Designing a minibinder against a Rhizobium DUF6894 protein

A lone arginine stands out in the binding site of this DUF6894 family protein from Rhizobium. It sits in a loop, with a lysine nearby, at a site whose other charged residues are all acidic.

Target sequence: MPRYYFNIVSNAATVVDPDGTELATIEDARGEAVKDARALMSQAVLSGKDISGRKIHICDEQGPLLLVVAFSETIKMAD

The starting design is a helical minibinder of 79 residues: SKEEEERKLFYEMLMKFIAAVKLPEEKKEELRKELKKLSDSGFSHKEIGEKLVKKFKDDDVIFDLISNARVKFLEKINQ

Every structure and binding outcome described here is predicted by computer, and none has been measured.

Binder helix 4 supplies most of the starting interface. Its early turns meet target K49 and R54, its middle lies against a target strand and helix, and its later turns reach the target's acidic D19, E32 and D36. Binder helix 1 rests beside the target loop running from V16 to D19. Each mutant is made from the best design so far, the incumbent, and compared with it. Replacements always refer to the binder.

1. What does S67->G do in the middle of helix 4? The serine makes a hydrogen bond involving the backbone with target Q43. Result: predicted affinity is higher, and this mutant becomes the incumbent. The glycine only grazes target L40 and Q43, while binder A20 gains contact with target P18. Glycine usually costs a helix some stability, but here the absence of a side chain may let the binder settle more comfortably against the target helix.

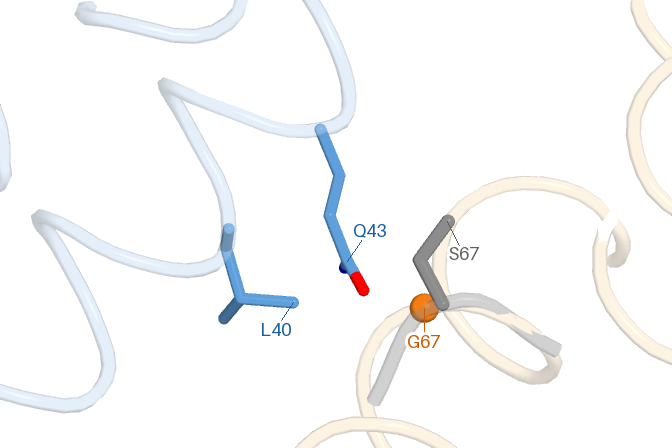
S67->G beside target L40 and Q43, with the old side chain in gray, the new residue in orange and target residues in blue. Here and below, any dashes link polar atoms that lie close in one sampled model; only those that persist from model to model count as bonds in the text.

2. How does the charge reversal D64->K fare? This helix 4 aspartate lies against target R54 and forms a salt bridge with it. Result: the mutant is predicted to bind far more weakly. It cannot be placed reliably on the target, so its contacts are unknown. A likely cause is that attraction to the arginine turns into repulsion.

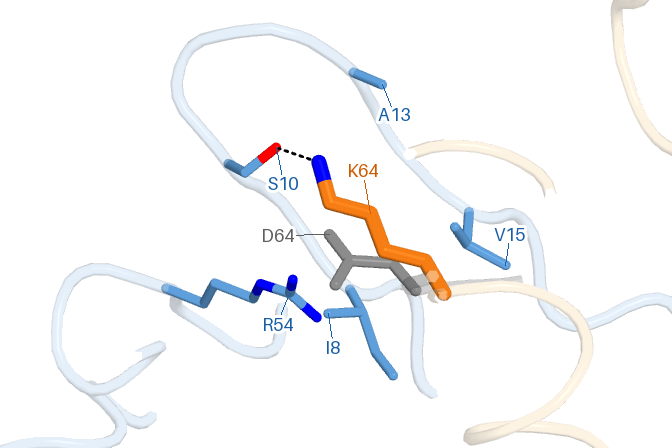
D64->K with target I8, S10, A13, V15 and R54.

3. What follows from R70->D, further along helix 4? The arginine only brushes target Q43. Result: predicted affinity is much lower. The aspartate brushes Q43 too, but binder K16 loses its close packing with target D19, and binder A20 leaves target P18. The local contact explains little. Possibly an added negative charge is unwelcome near a target helix that already carries E32 and D36.

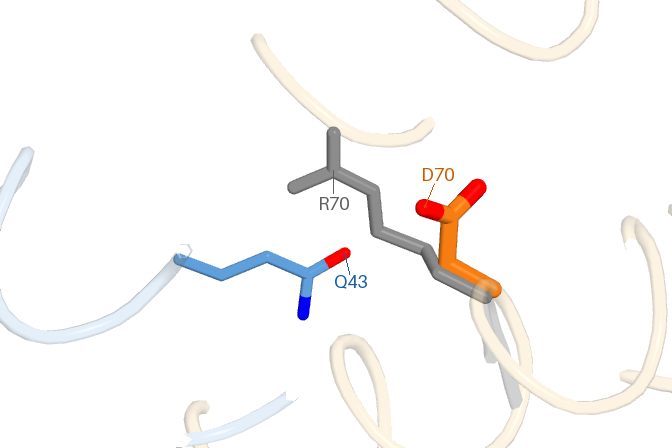
R70->D next to target Q43.

4. What happens with V61->Y, near the start of helix 4? The valine rests against A13 in a target strand. Result: binding is predicted to be far weaker. The tyrosine spreads across target A13, T14 and V15 and hydrogen bonds to the T14 backbone. Extra contacts need not mean a better fit, and this spot may suit a compact nonpolar side chain better than a bulky ring.

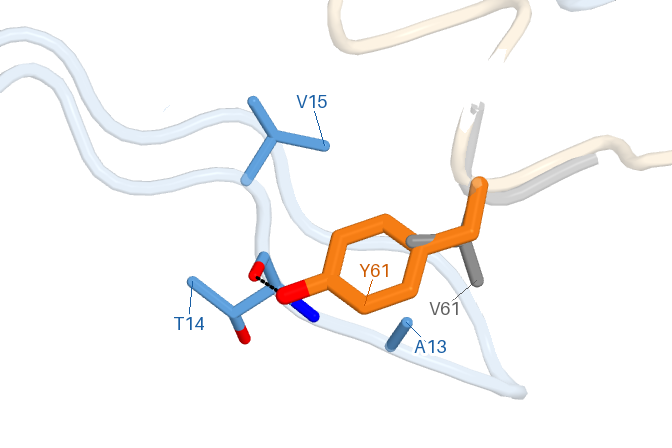
V61->Y against target A13, T14 and V15.

5. How does an acid do at the same position, in V61->D? The incumbent's valine offers target A13 a nonpolar surface. Result: the mutant has much lower predicted affinity. The aspartate merely skims target S10, A12 and A13, and binder V71 loses contact with target D36. A carboxylate is costly to pull out of water, and it probably finds nothing here to repay that cost.

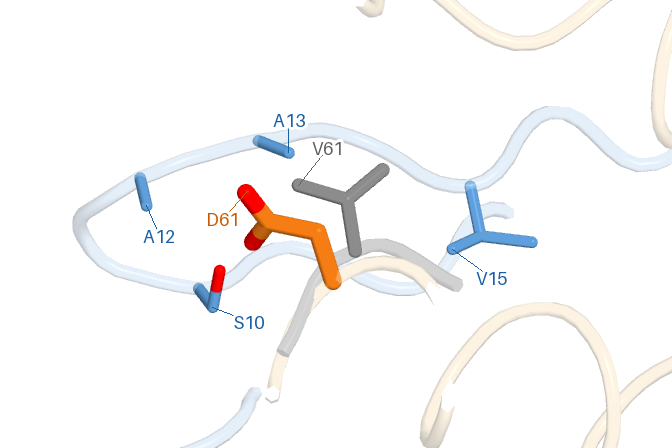
V61->D near target S10, A12, A13 and V15.

6. And what of a base, in V61->R? Again the replacement removes the valine that touches target A13. Result: this mutant is predicted to bind much more weakly. The arginine still reaches A13, and binder G67 gains a backbone hydrogen bond to target Q43, so the contacts do not explain the drop. Together, the variants at this position suggest a preference for something small and nonpolar.

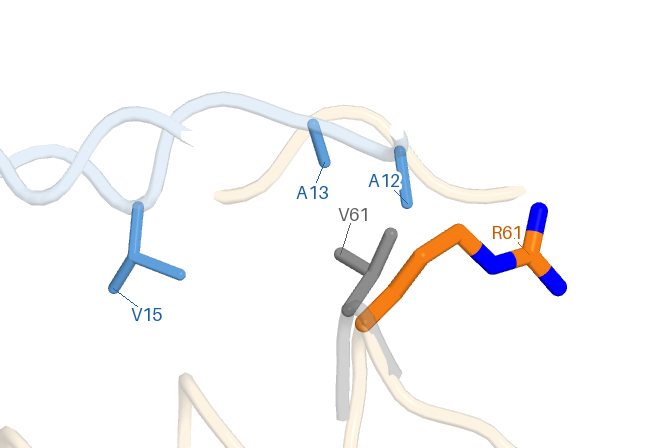
V61->R alongside target A12, A13 and V15.

7. What does M13->I change in helix 1? The methionine makes only glancing contact with target D19. Result: predicted affinity is far lower. The isoleucine has no persistent target contact. Binder K72 gains a salt bridge to target D17 and hydrogen bonds to target T21 and the G20 backbone, while binder K16, A20 and V71 lose packing with target D19, P18 and A39, respectively. Isoleucine branches close to the backbone and may disturb how the binder's helices sit together.

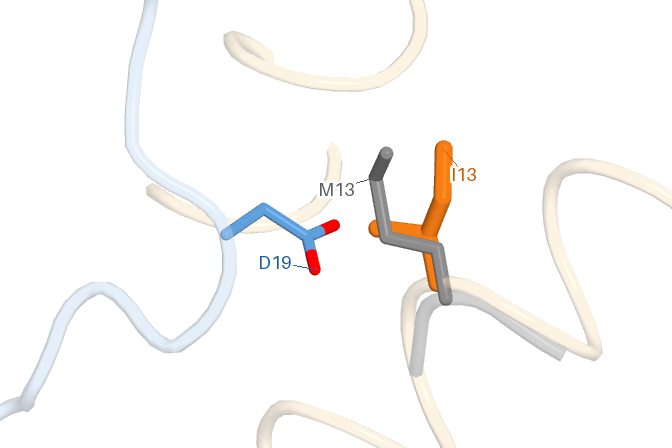
M13->I with target D19.

8. How does the neutral replacement D64->Q compare? The aspartate pairs with the positive charge of target R54. Result: the mutant is predicted to bind more weakly. The glutamine hydrogen bonds to target S10 and the I8 backbone and touches V15 and R54. Binder F17 and N68 also gain contact with target V15, although helix 1 loses some packing at target P18 and D19. The new interactions apparently do not make up for the salt bridge.

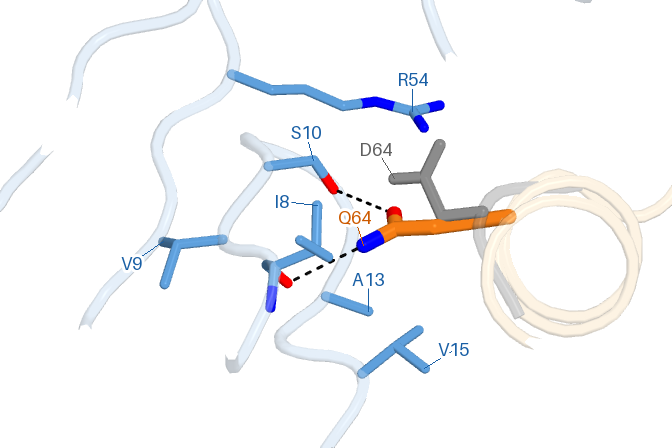
D64->Q among target I8, V9, S10, A13, V15 and R54.

9. What is the effect of K72->Y? This helix 4 lysine leans on target F6 and forms a salt bridge with target D36. Result: much weaker binding is predicted. The tyrosine hydrogen bonds to the F6 backbone and touches target D17 and D36, but the salt bridge is gone, and binder K16, A20 and V71 all lose some packing. This acidic region probably favors a flexible, positively charged side chain.

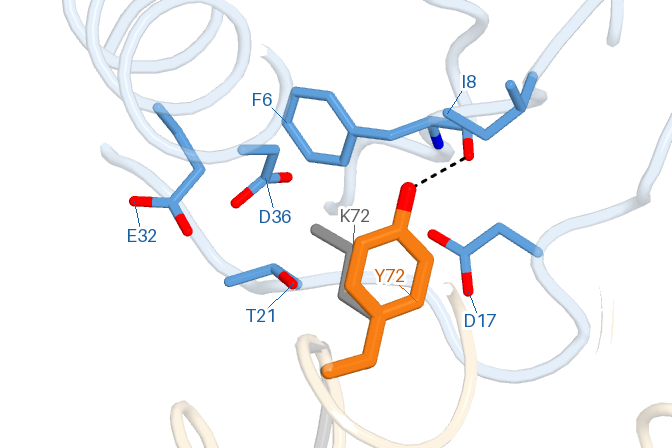
K72->Y with target F6, I8, D17, T21, E32 and D36.

10. What about its neighbor, with V71->H? The valine sits against D36, A39 and L40 on the target helix. Result: predicted affinity is about the same, and the incumbent stays. The histidine keeps contact with D36 and A39 and adds a hydrogen bond to D36, but gives up L40. Binder K16, A20 and K72 lose some packing too. The polar gain may roughly balance these losses.

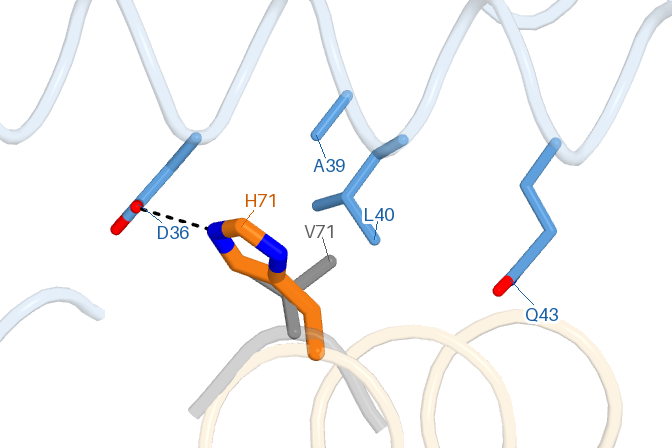
V71->H facing target D36, A39, L40 and Q43.

11. How does F17->Q play out in helix 1? The phenylalanine lies against target P18. Result: predicted binding is essentially unchanged, and the replacement is not kept. The glutamine also contacts P18, which suggests that an aromatic ring is optional. Other contacts shift in both directions: binder V61 reaches target A12, for example, while binder K76 loses its salt bridge to target D19.

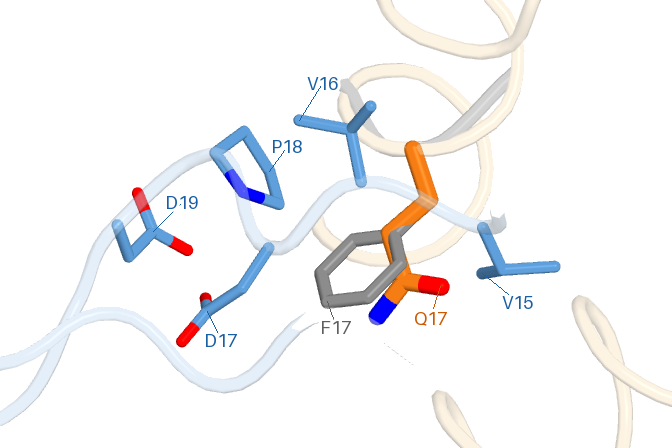
F17->Q beside target V15, V16, D17, P18 and D19.

12. What comes of F63->M in helix 4? This phenylalanine nestles against target A44, S47 and K49, where the target helix gives way to a loop. Result: the mutant's predicted affinity is far lower. The methionine keeps only a faint contact with K49, and helix 1 loses some packing at target P18 and D19. A slender, flexible chain seems unable to cover the surface that the broad ring does.

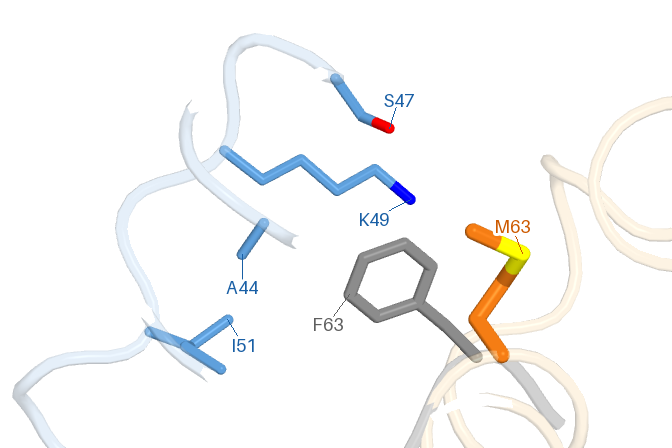
F63->M with target A44, S47, K49 and I51.

13. What does V53->L do in helix 3? The valine is at the fringe of the interface, just within reach of target S47. Result: the mutant is predicted to bind more tightly and becomes the incumbent, carrying S67->G with it. The leucine makes no lasting target contact. Binder R70 gains a hydrogen bond to target Q43, while binder K16 and V71 lose packing with target D19 and A39, respectively. The benefit may be indirect, since leucine favors a helix more than valine does.

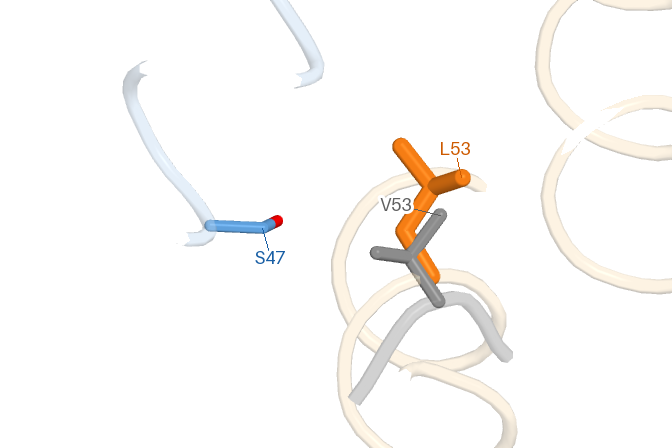
V53->L near target S47.

14. How does R70->S fare in this new background? The arginine now hydrogen bonds to target Q43. Result: predicted affinity hardly moves, so the arginine stays. The serine has no consistent target contact, and binder M13 comes to rest against target D19. The hydrogen bond looks dispensable, which suggests that R70->D suffered from adding an acid more than from removing arginine, although the backgrounds differ.

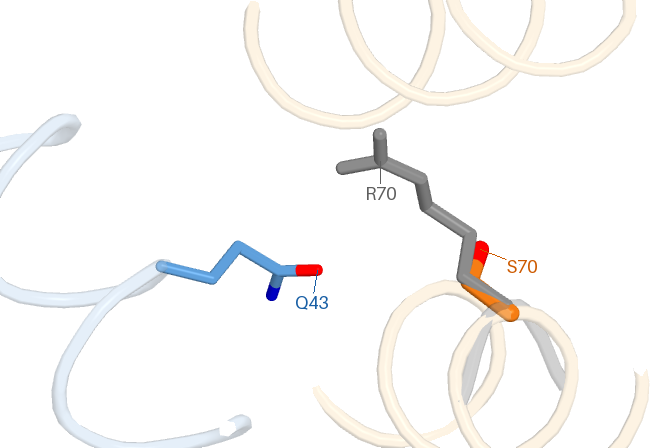
R70->S next to target Q43.

15. What happens when K16->R exchanges one base for another in helix 1? The lysine touches target P18 and forms a salt bridge with target D19. Result: predicted affinity is higher, and the replacement joins the incumbent. The arginine keeps the salt bridge but not the P18 contact. Binder A20 and V71 gain packing with target V16 and A39, respectively, while binder F17 loses it with target D17. Arginine's longer reach may preserve the charge pair while letting other residues seat better.

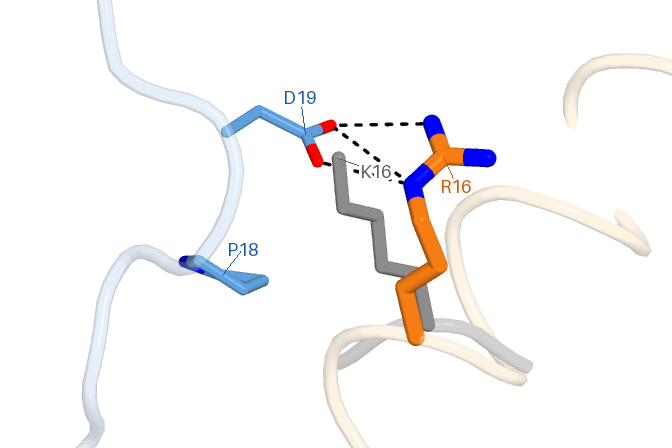
K16->R with target P18 and D19.

16. What is the effect of G67->E? The incumbent's glycine lightly touches target L40 and Q43. Result: the mutant is predicted to bind far more weakly. The glutamate presses against Q43, and binder R70 loses its hydrogen bond to that residue. Since R70->S shed the same bond with little effect, added bulk or negative charge is the likelier cause. Crowding would also fit glycine's advantage over serine.

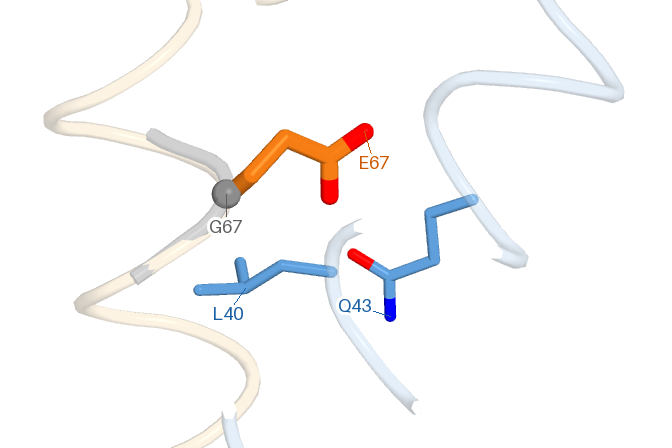
G67->E beside target L40 and Q43.

17. How does an aromatic ring do in D64->Y? The aspartate still holds its salt bridge to target R54. Result: predicted affinity is much lower. The tyrosine lies against target I51 and R54 and hydrogen bonds to the arginine. Like lysine and glutamine, however, it lacks a negative charge, which appears to be what matters here.

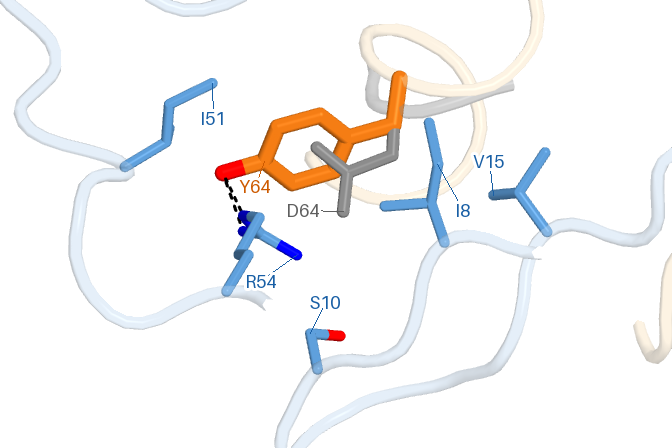
D64->Y among target I8, S10, V15, I51 and R54.

The best design overall is mutant 15, which combines K16->R + V53->L + S67->G. It is predicted to bind far more tightly than the starting design, and its interface is modelled with confidence.

Final sequence: SKEEEERKLFYEMLMRFIAAVKLPEEKKEELRKELKKLSDSGFSHKEIGEKLLKKFKDDDVIFDLIGNARVKFLEKINQ

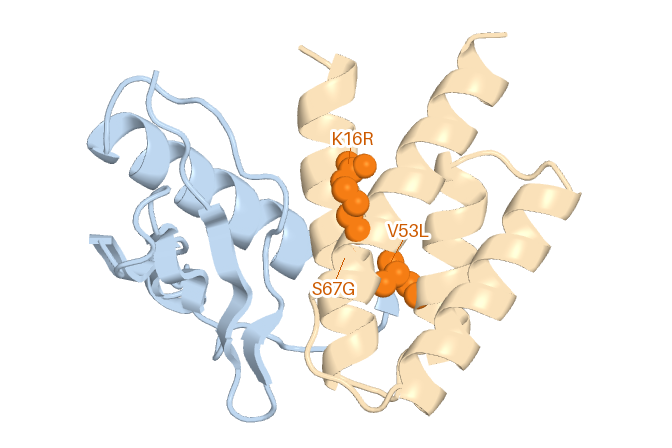
The whole final complex, with the target in pale blue, the binder in pale orange and the side chains that differ from the start as orange spheres.

What does this target want from a binder? The predictions favor a helix whose charges match the site at both ends. Binder position 64 should be acidic to meet target R54, and position 72 basic to meet target E32 and D36. On helix 1, arginine is favored over lysine at position 16, opposite target D19. Binder D60 and K76 also form salt bridges, to target K49 and D19, but neither was varied.

For shape, the predictions favor a compact nonpolar residue at binder position 61 against target A13, an aromatic ring at 63 against target A44, S47 and K49, and glycine at 67 beside target L40 and Q43. Methionine at binder position 13 and leucine at 53 are preferred despite little direct contact. There is more freedom at binder positions 17, 70 and 71, which tolerate glutamine, serine and histidine, respectively.

The predictions argue against acids at binder positions 67 and 70, bulk or charge at 61, and trading the salt bridges at 64 or 72 for neutral side chains, even ones that add hydrogen bonds.